# Mutating a nanobody against a helix-turn-helix protein

The target is a DNA binding HTH domain-containing protein from unclassified Candidatus Omnitrophota.

Target sequence, possibly a single domain: MDIANSFITIQKGEIYKSVIGDIEKALIEKALEYTSGNQITAARLLGINRNTIRSKIKKLNIDVNRFK

Starting nanobody, numbered sequentially along the chain: EVQLLESGGGLVQAGDSLRLSCAASGRTSDIFMMGWFRQAPGKEREFVAAIIRKTGRTYYADSVKGRFTISRDNAKNTVYLQMNSLKPEDTAIYYCAALEIAVDDERGRVVIYEYWGQGTQVTVSS

A model of the two together, with the target as the first chain:
């Protein structure tokens, strides 16, 4: 997943992890929106494998049905 | 395209307050996050604060926690930075930044675009 270089300068630690989580959730949600909930196609748009996106959807508490 | 316009900078004394504004214009609907960075002379640009447009969740650098507050007005596509208890160390050019998350149809990829304002000078004297 691509993250903007400017936000790489955010101080490491808890703030960095929380910001990355929010960005990651937004990236996955954008991919699911574009693919109408198709997780395999969304993973391709993000450059990650399908097991990775499935795990992140669960961890980030994303409701895939909102995108169908 | 998104354009960002900062305002509100100036010269103040230590202990004073300032409020910065950043208005976004153009195609703003896909902006995910807005925030503030600053750069003092001879130093690297550093993060100050950010706000998630949709949820209002905020983040602050440790050096400004308790003194600075970021807020938003989504109807105006504007974010604010309220800076209280200013110190000489807060002297810097303050830049507004925005992140847009979009799909590049031709590449078949989710992409992030960054937008930056021109910067506004904040000078805090002893």
């Amino acid at each position: 997943m691509d993250i903007a270089n400017s936000f790489i300068t955010i101080q490491k630690g808890e703030i960095y992890k929380s910001v990355i989580g929010d960005i990651e959730k937004a990236l996955i949600e954008k991919a699911l929106e574009y693919t109408s909930g198709n997780q395999i196609t969304a993973a391709r748009l993000l450059g990650i494998n399908r097991n990775t996106i499935r795990s992140k959807i669960k961890k980030l508490n994303i409701d895939v049905n909102r995108f169908k | 395209e998104v354009q960002l316009l900062e305002s509100g900078g100036g010269l103040v004394q230590a202990g004073d307050s300032l409020r910065l504004s950043c208005a976004a214009s153009g195609r703003t609907s896909d902006i995910f996050m807005m925030g503030w960075f600053r750069q003092a002379p001879g130093k690297e640009r550093e993060f100050v604060a950010a706000i998630i447009r949709k949820t209002g969740r905020t983040y602050y650098a440790d050096s400004v926690k308790g003194r600075f507050t970021i807020s938003r007005d989504n109807a105006k596509n504007t974010v604010y930075l309220q800076m209280n208890s200013l110190k000489p160390e807060d002297t810097a050019i303050y830049y507004c930044a925005a992140l847009e998350i979009a799909v590049d149809d031709e590449r078949g990829r989710v992409v992030i675009y960054e937008y930056w304002g021109q910067g506004t000078q904040v000078t805090v004297s002893s």

All structures and binding effects here are computed predictions, not laboratory measurements.

## Trial 1: Met33 and Arg109

With binder Met33 to Phe in CDR1 and Arg109 to Phe in CDR3, predicted association is less favorable than for the starting design, which remains the parent. Position 33 still meets target Phe7. Phe109, however, cannot make arginine's hydrogen bond to the backbone of target Arg44 and only grazes target Leu45. That loss is a plausible cause, but the mutations are not tested separately.

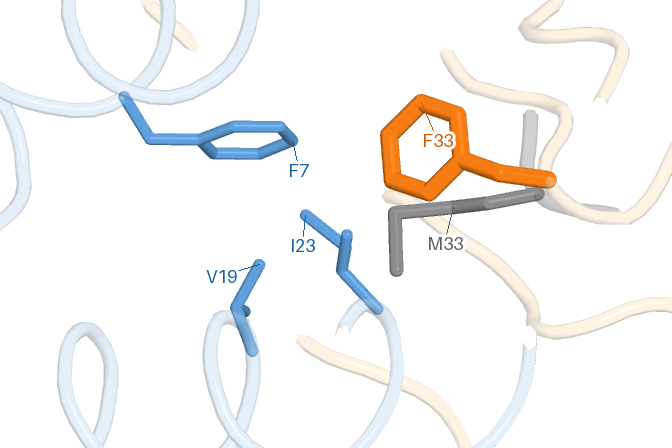
Met33 to Phe near target Phe7, Val19 and Ile23, with the old side chain gray, the new one orange and target residues blue. Only one of the repeated predictions is pictured each time, with dashes for its possible hydrogen bonds; the text follows the consensus of the predictions, so the two can differ.

## Trial 2: Ile101

Ile101 to Leu, in CDR3, moves predicted binding downward and is dropped. Both isomers lie against target Ala26, Leu27 and Lys30. Elsewhere, binder Phe32 loses target Asp22, and binder Arg109 loses its backbone hydrogen bond. Moving the side chain's branch point may disturb how the loops sit.

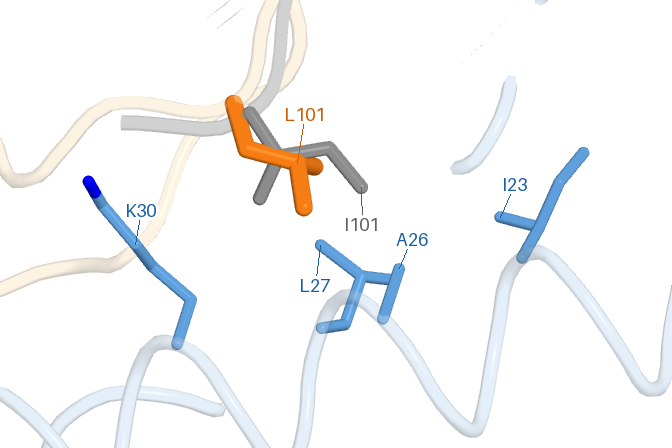
Ile101 to Leu with target Ile23, Ala26, Leu27 and Lys30.

## Trial 3: Gly108

Upon Gly108 to Phe, in CDR3, the binder gains modelled affinity, and the variant becomes the parent. Glycine only brushes target Arg44 and Leu45, whereas the ring rests against both and reaches target Thr41. Binder Val110 also picks up target Leu27. An uncharged side chain may help by covering this helical patch or by restraining a loop that glycine leaves flexible.

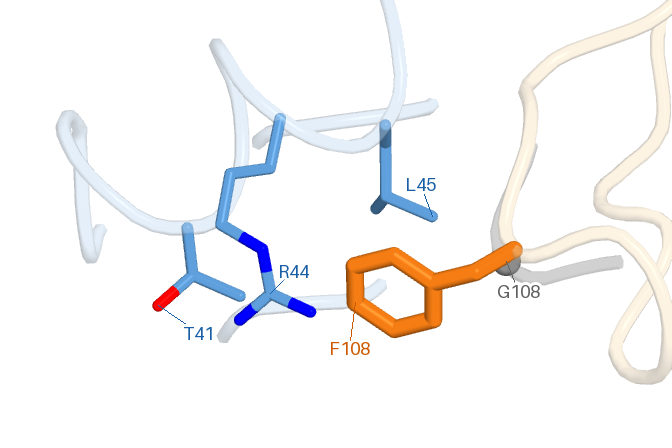
Gly108 to Phe with target Thr41, Arg44 and Leu45.

## Trial 4: Phe108 and Ile112

The variant with Phe108 to Trp and Ile112 to Leu, both in CDR3, is predicted to bind worse, so the parent stays. Tryptophan keeps target Leu45 but trades Thr41 and Arg44 for Tyr34. Leu112 retains target Ile3 and Leu27 and adds Ala4. The larger ring may fit less well, though either mutation could be responsible.

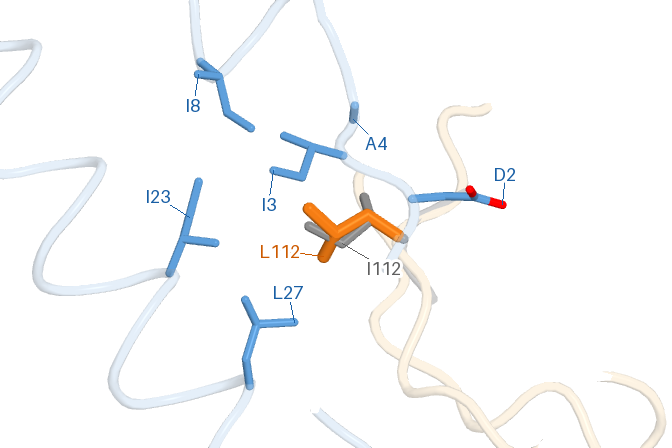
Ile112 to Leu with target Ile3, Ala4, Leu27 and nearby residues.

## Trial 5: Phe108

For the binder carrying Phe108 to Asp, computed association is disfavored, and phenylalanine stays. Aspartate forms a salt bridge with target Arg44 and still meets Leu45, but gives up Thr41. Binder Val110 also loses target Leu27. The new ion pair probably fails to repay the cost of stripping water from a charge beside leucine.

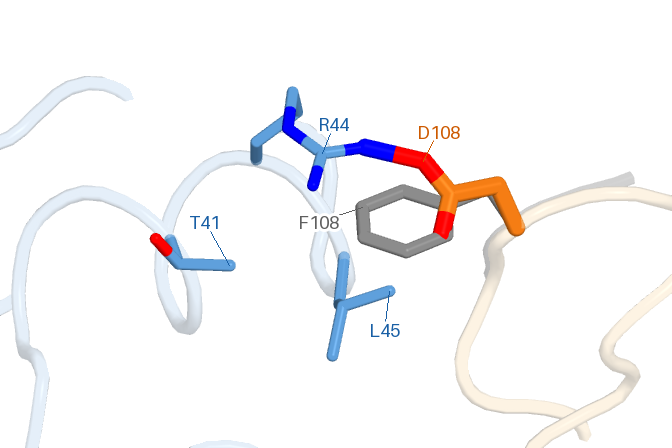
Phe108 to Asp with target Thr41, Arg44 and Leu45.

## Trial 6: Ile101

Ile101 to Leu, now on the Phe108 parent, lowers predicted binding and is again discarded. The contacts with target Ala26, Leu27 and Lys30 persist, while target Asp22 loses binder Phe32 and gains binder Ile52. The same result on two parents suggests that shape matters here, beyond hydrophobicity alone.

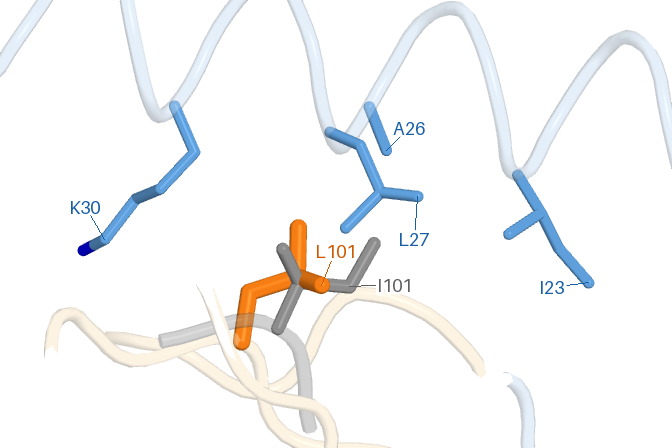
Ile101 to Leu beside target Ile23, Ala26, Leu27 and Lys30.

## Trial 7: Arg57

Modelling suggests that Arg57 to Lys, in CDR2, raises affinity, and this variant becomes the parent. Lysine preserves the salt bridge with target Asp22 and adds a hydrogen bond to target Ser18. Binder Tyr59 also gains a hydrogen bond to that serine, and binder Ile52 settles against target Asp22. The compact charged tip may let CDR2 sit more closely on this helix.

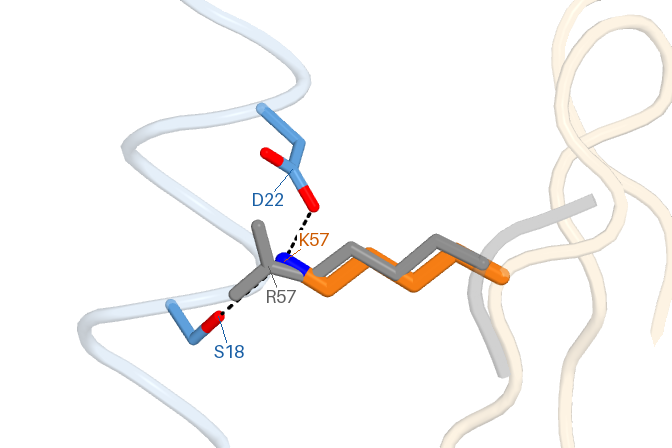
Arg57 to Lys with target Ser18 and Asp22.

## Trial 8: Ala102

The Ala102 to Arg variant, altered in CDR3, is expected to bind about as well as the parent and is not adopted. Alanine has no consistent target contact, and arginine merely skims target Lys30, a like charge. Although binder Leu99 gains target Ile23, position 102 itself seems to contribute little.

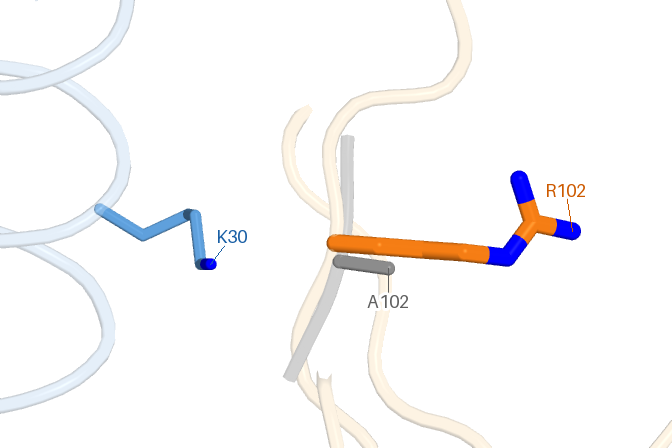
Ala102 to Arg with target Lys30.

## Trial 9: Leu99

With Leu99 to Pro in CDR3, predicted association is strongly disfavored, and the parent stays. Leucine lies against target Phe7, but the variant cannot be placed reliably, so its contacts are unknown. Proline shortens the hydrophobic reach and constrains the backbone, and either effect could be damaging.

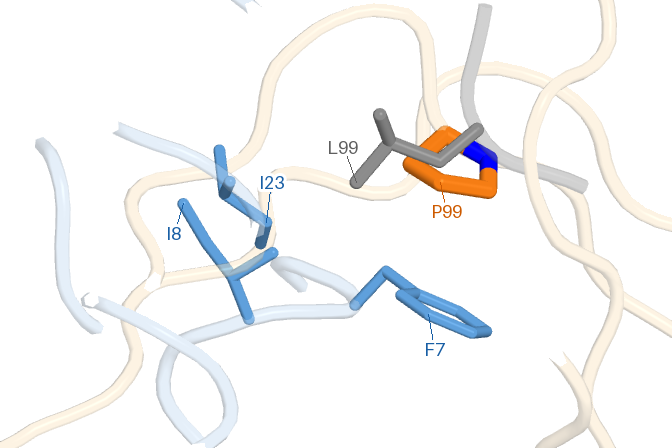
Leu99 to Pro, overlaid on the parent's pose, with target Phe7, Ile8 and Ile23.

## Trial 10: Val103

Val103 to Met, in CDR3, sends predicted binding down and is set aside. Valine sits against target Lys30 and Tyr34, while methionine keeps Tyr34 but exchanges Lys30 for Leu45. Binder Phe108 loses target Arg44, binder Val110 loses target Leu27, and binder Lys57 loses its bond to target Ser18. The longer chain may crowd its loop neighbors.

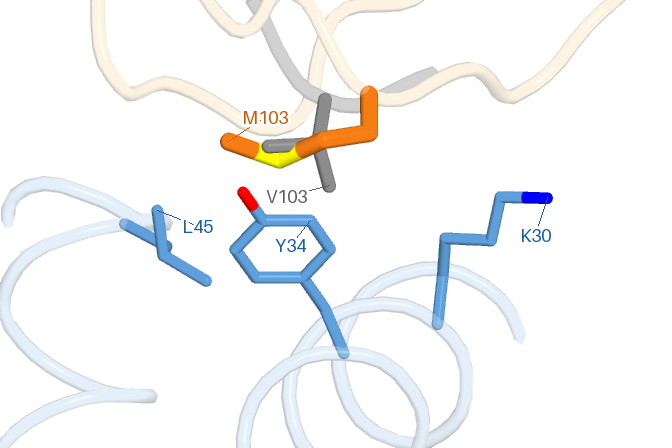
Val103 to Met with target Lys30, Tyr34 and Leu45.

## Trial 11: Phe32

Upon Phe32 to Gly, in CDR1, modelled affinity falls sharply, so phenylalanine is kept. Its ring covers target Asp22, Ile23 and Ala26, and no dependable binding arrangement emerges without it. Glycine probably leaves a gap against this helix and may also loosen the loop.

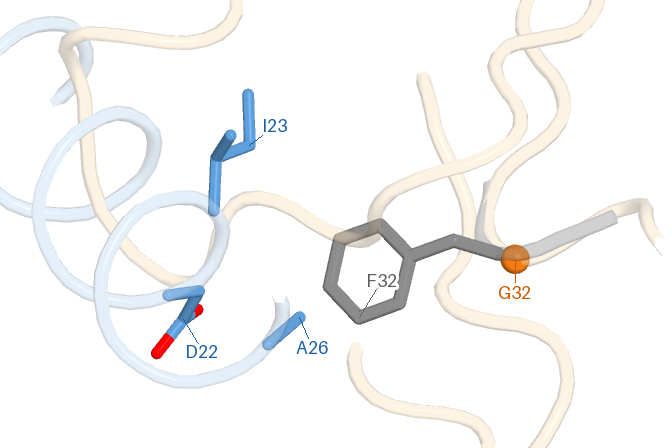
Phe32 to Gly, overlaid on the parent's pose, with target Asp22, Ile23 and Ala26.

## Trial 12: Ala50 and Glu114

The variant with Ala50 to Ser in CDR2 and Glu114 to Asp in CDR3 is predicted to bind better and becomes the parent. Position 50 stays marginal, brushing target Phe7 and now Gln11. Glu114 hydrogen-bonds to target Ser6, whereas the shorter Asp114 lies against target Phe7 and bonds to its backbone.

Other contacts shift too. Binder Met33 gains target Val19, binder Arg45 gains target Ile10, and binder Phe47 moves from target Ile10 to Gln11. The bonds to target Ser18 gained in trial 7 disappear. The target's N-terminal region may be better seated, but neither mutation can take sole credit.

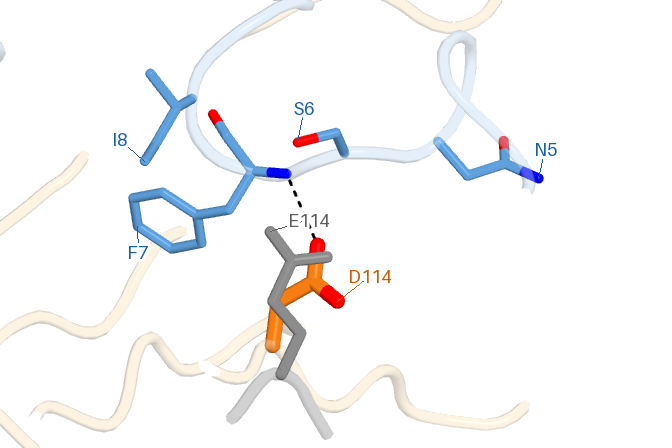
Glu114 to Asp with target Asn5, Ser6, Phe7 and Ile8.

## Trial 13: Leu99

For the binder carrying Leu99 to Gln, computed association is far less favorable, and the parent stands. Leucine now touches target Phe7, Ile8 and Ile23, while the variant yields no trustworthy complex. A polar amide probably suits this hydrophobic cluster poorly. Together with proline, it points to a need for leucine's nonpolar reach.

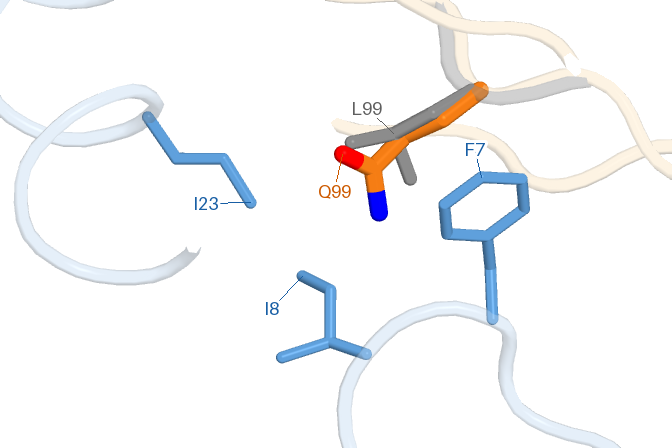
Leu99 to Gln, overlaid on the parent's pose, with target Phe7, Ile8 and Ile23.

## Trial 14: Asp114

Asp114 to Ser shifts predicted binding downward, so aspartate stays. Serine loses the hydrogen bond to the backbone of target Phe7 and keeps only a glancing contact with that residue. It is probably too short to replace the carboxylate. This supports a role for Asp114 without showing that it alone explains trial 12.

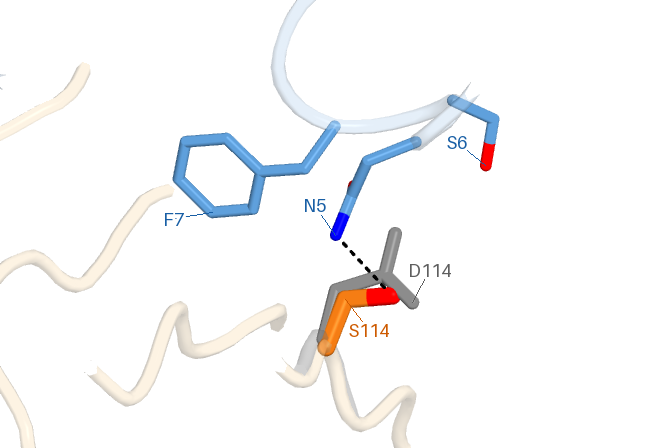
Asp114 to Ser with target Asn5, Ser6 and Phe7.

## Trial 15: Val110

Modelling suggests that Val110 to Pro, in CDR3, costs much of the affinity, and it is rejected. Valine nestles against target Ala31, Leu45 and Leu46 and makes a backbone-to-backbone hydrogen bond with Leu45. The variant's placement is uncertain. Proline lacks an amide hydrogen and restricts the backbone, so it may disrupt both the bond and the fit.

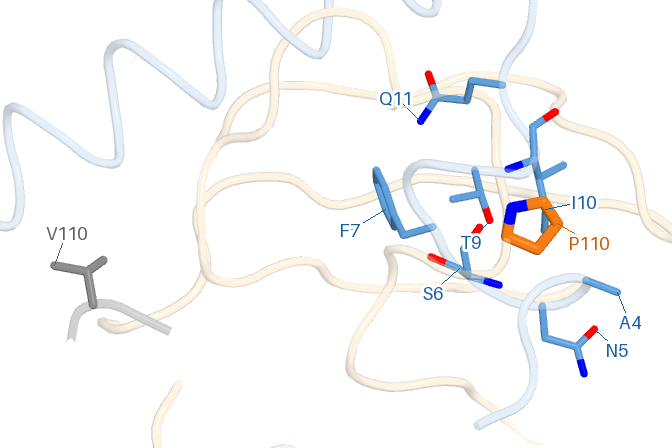
Val110 to Pro, overlaid on the parent's pose, with target residues including Ser6, Phe7, Ile10 and Gln11.

## Trial 16: Phe32 and Ile52

The variant with Phe32 to Trp in CDR1 and Ile52 to Leu in CDR2 is expected to bind worse and is not kept. Tryptophan covers the same target Asp22, Ile23 and Ala26, while position 52 largely withdraws from target Asp22. Binder Ile101 and Ile112 both gain target Ile23. These mixed changes neither explain the decline clearly nor single out a mutation.

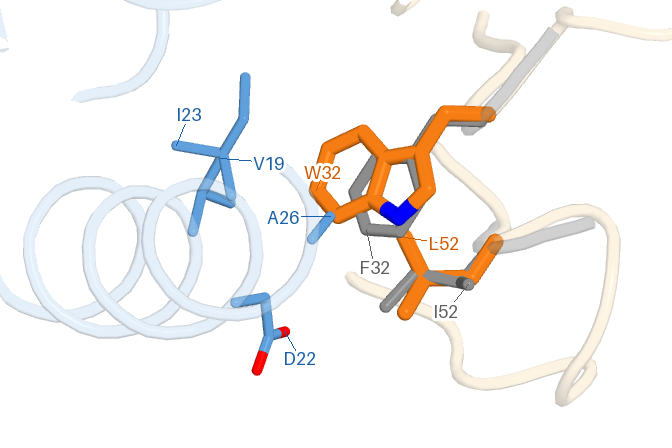
Phe32 to Trp and Ile52 to Leu with target Val19, Asp22, Ile23 and Ala26.

## Trial 17: Phe108

With Phe108 to Thr, predicted association is on par with the parent, which is retained. Threonine loses target Thr41 and only lightly meets Arg44 and Leu45. Binder Arg107 gains target Tyr34, while binder Asp105 loses its hydrogen bond there and binder Met33 loses target Val19. The contacts do not explain the tie. A ring seems optional, so the gain in trial 3 may partly reflect replacing flexible glycine.

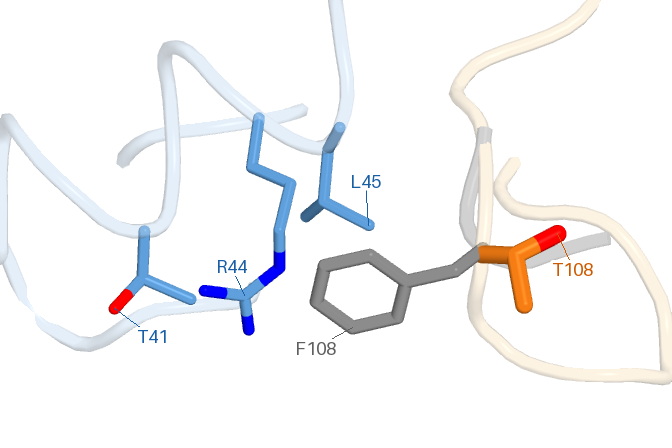
Phe108 to Thr with target Thr41, Arg44 and Leu45.

## The final design

The best design comes from trial 12 and carries Ala50 to Ser, Arg57 to Lys, Gly108 to Phe and Glu114 to Asp. It is predicted to bind far better than the start, with a confidently modelled interface.

Final sequence: EVQLLESGGGLVQAGDSLRLSCAASGRTSDIFMMGWFRQAPGKEREFVASIIRKTGKTYYADSVKGRFTISRDNAKNTVYLQMNSLKPEDTAIYYCAALEIAVDDERFRVVIYDYWGQGTQVTVSS

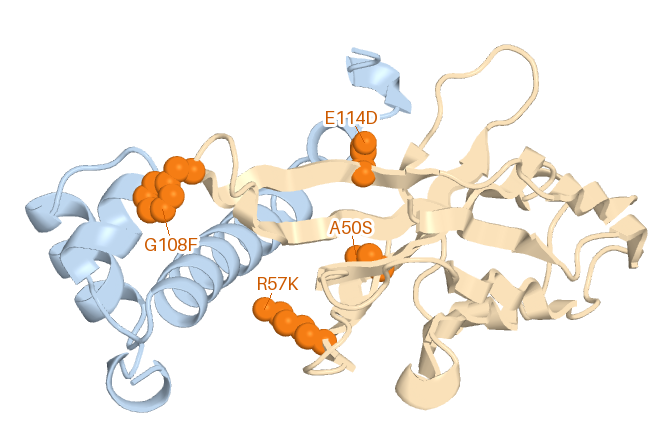
The final complex, with the target pale blue, the binder pale orange and side chains that differ from the start as orange spheres.

## What this target wants from a binder

The predictions favor well-fitted hydrophobic side chains at the center. These are binder Phe32 over target Asp22, Ile23 and Ala26, binder Leu99 against target Phe7, Ile8 and Ile23, and binder Ile101 beside target Ala26, Leu27 and Lys30. They also favor compact valines at binder position 103, against target Tyr34, and at 110, whose backbone bonds to target Leu45. At binder position 108, uncharged phenylalanine and threonine do comparably well.

Among polar groups, the predictions favor binder Lys57 paired with target Asp22, and binder Asp114 bonded to the backbone of target Phe7. Binder Asp30, Tyr59, Asp105 and the framework aromatics Phe37, Phe47 and Trp116 also make modelled contacts, but their importance is untested.

The largest predicted losses come from glycine at binder position 32, glutamine or proline at 99, and proline at 110. Leucine at 101, methionine at 103, aspartate at 108 and serine at 114 are also disfavored. A new salt bridge or a near-identical side chain is no guarantee of better predicted binding, so judge each mutation by the neighboring contacts as well as its own.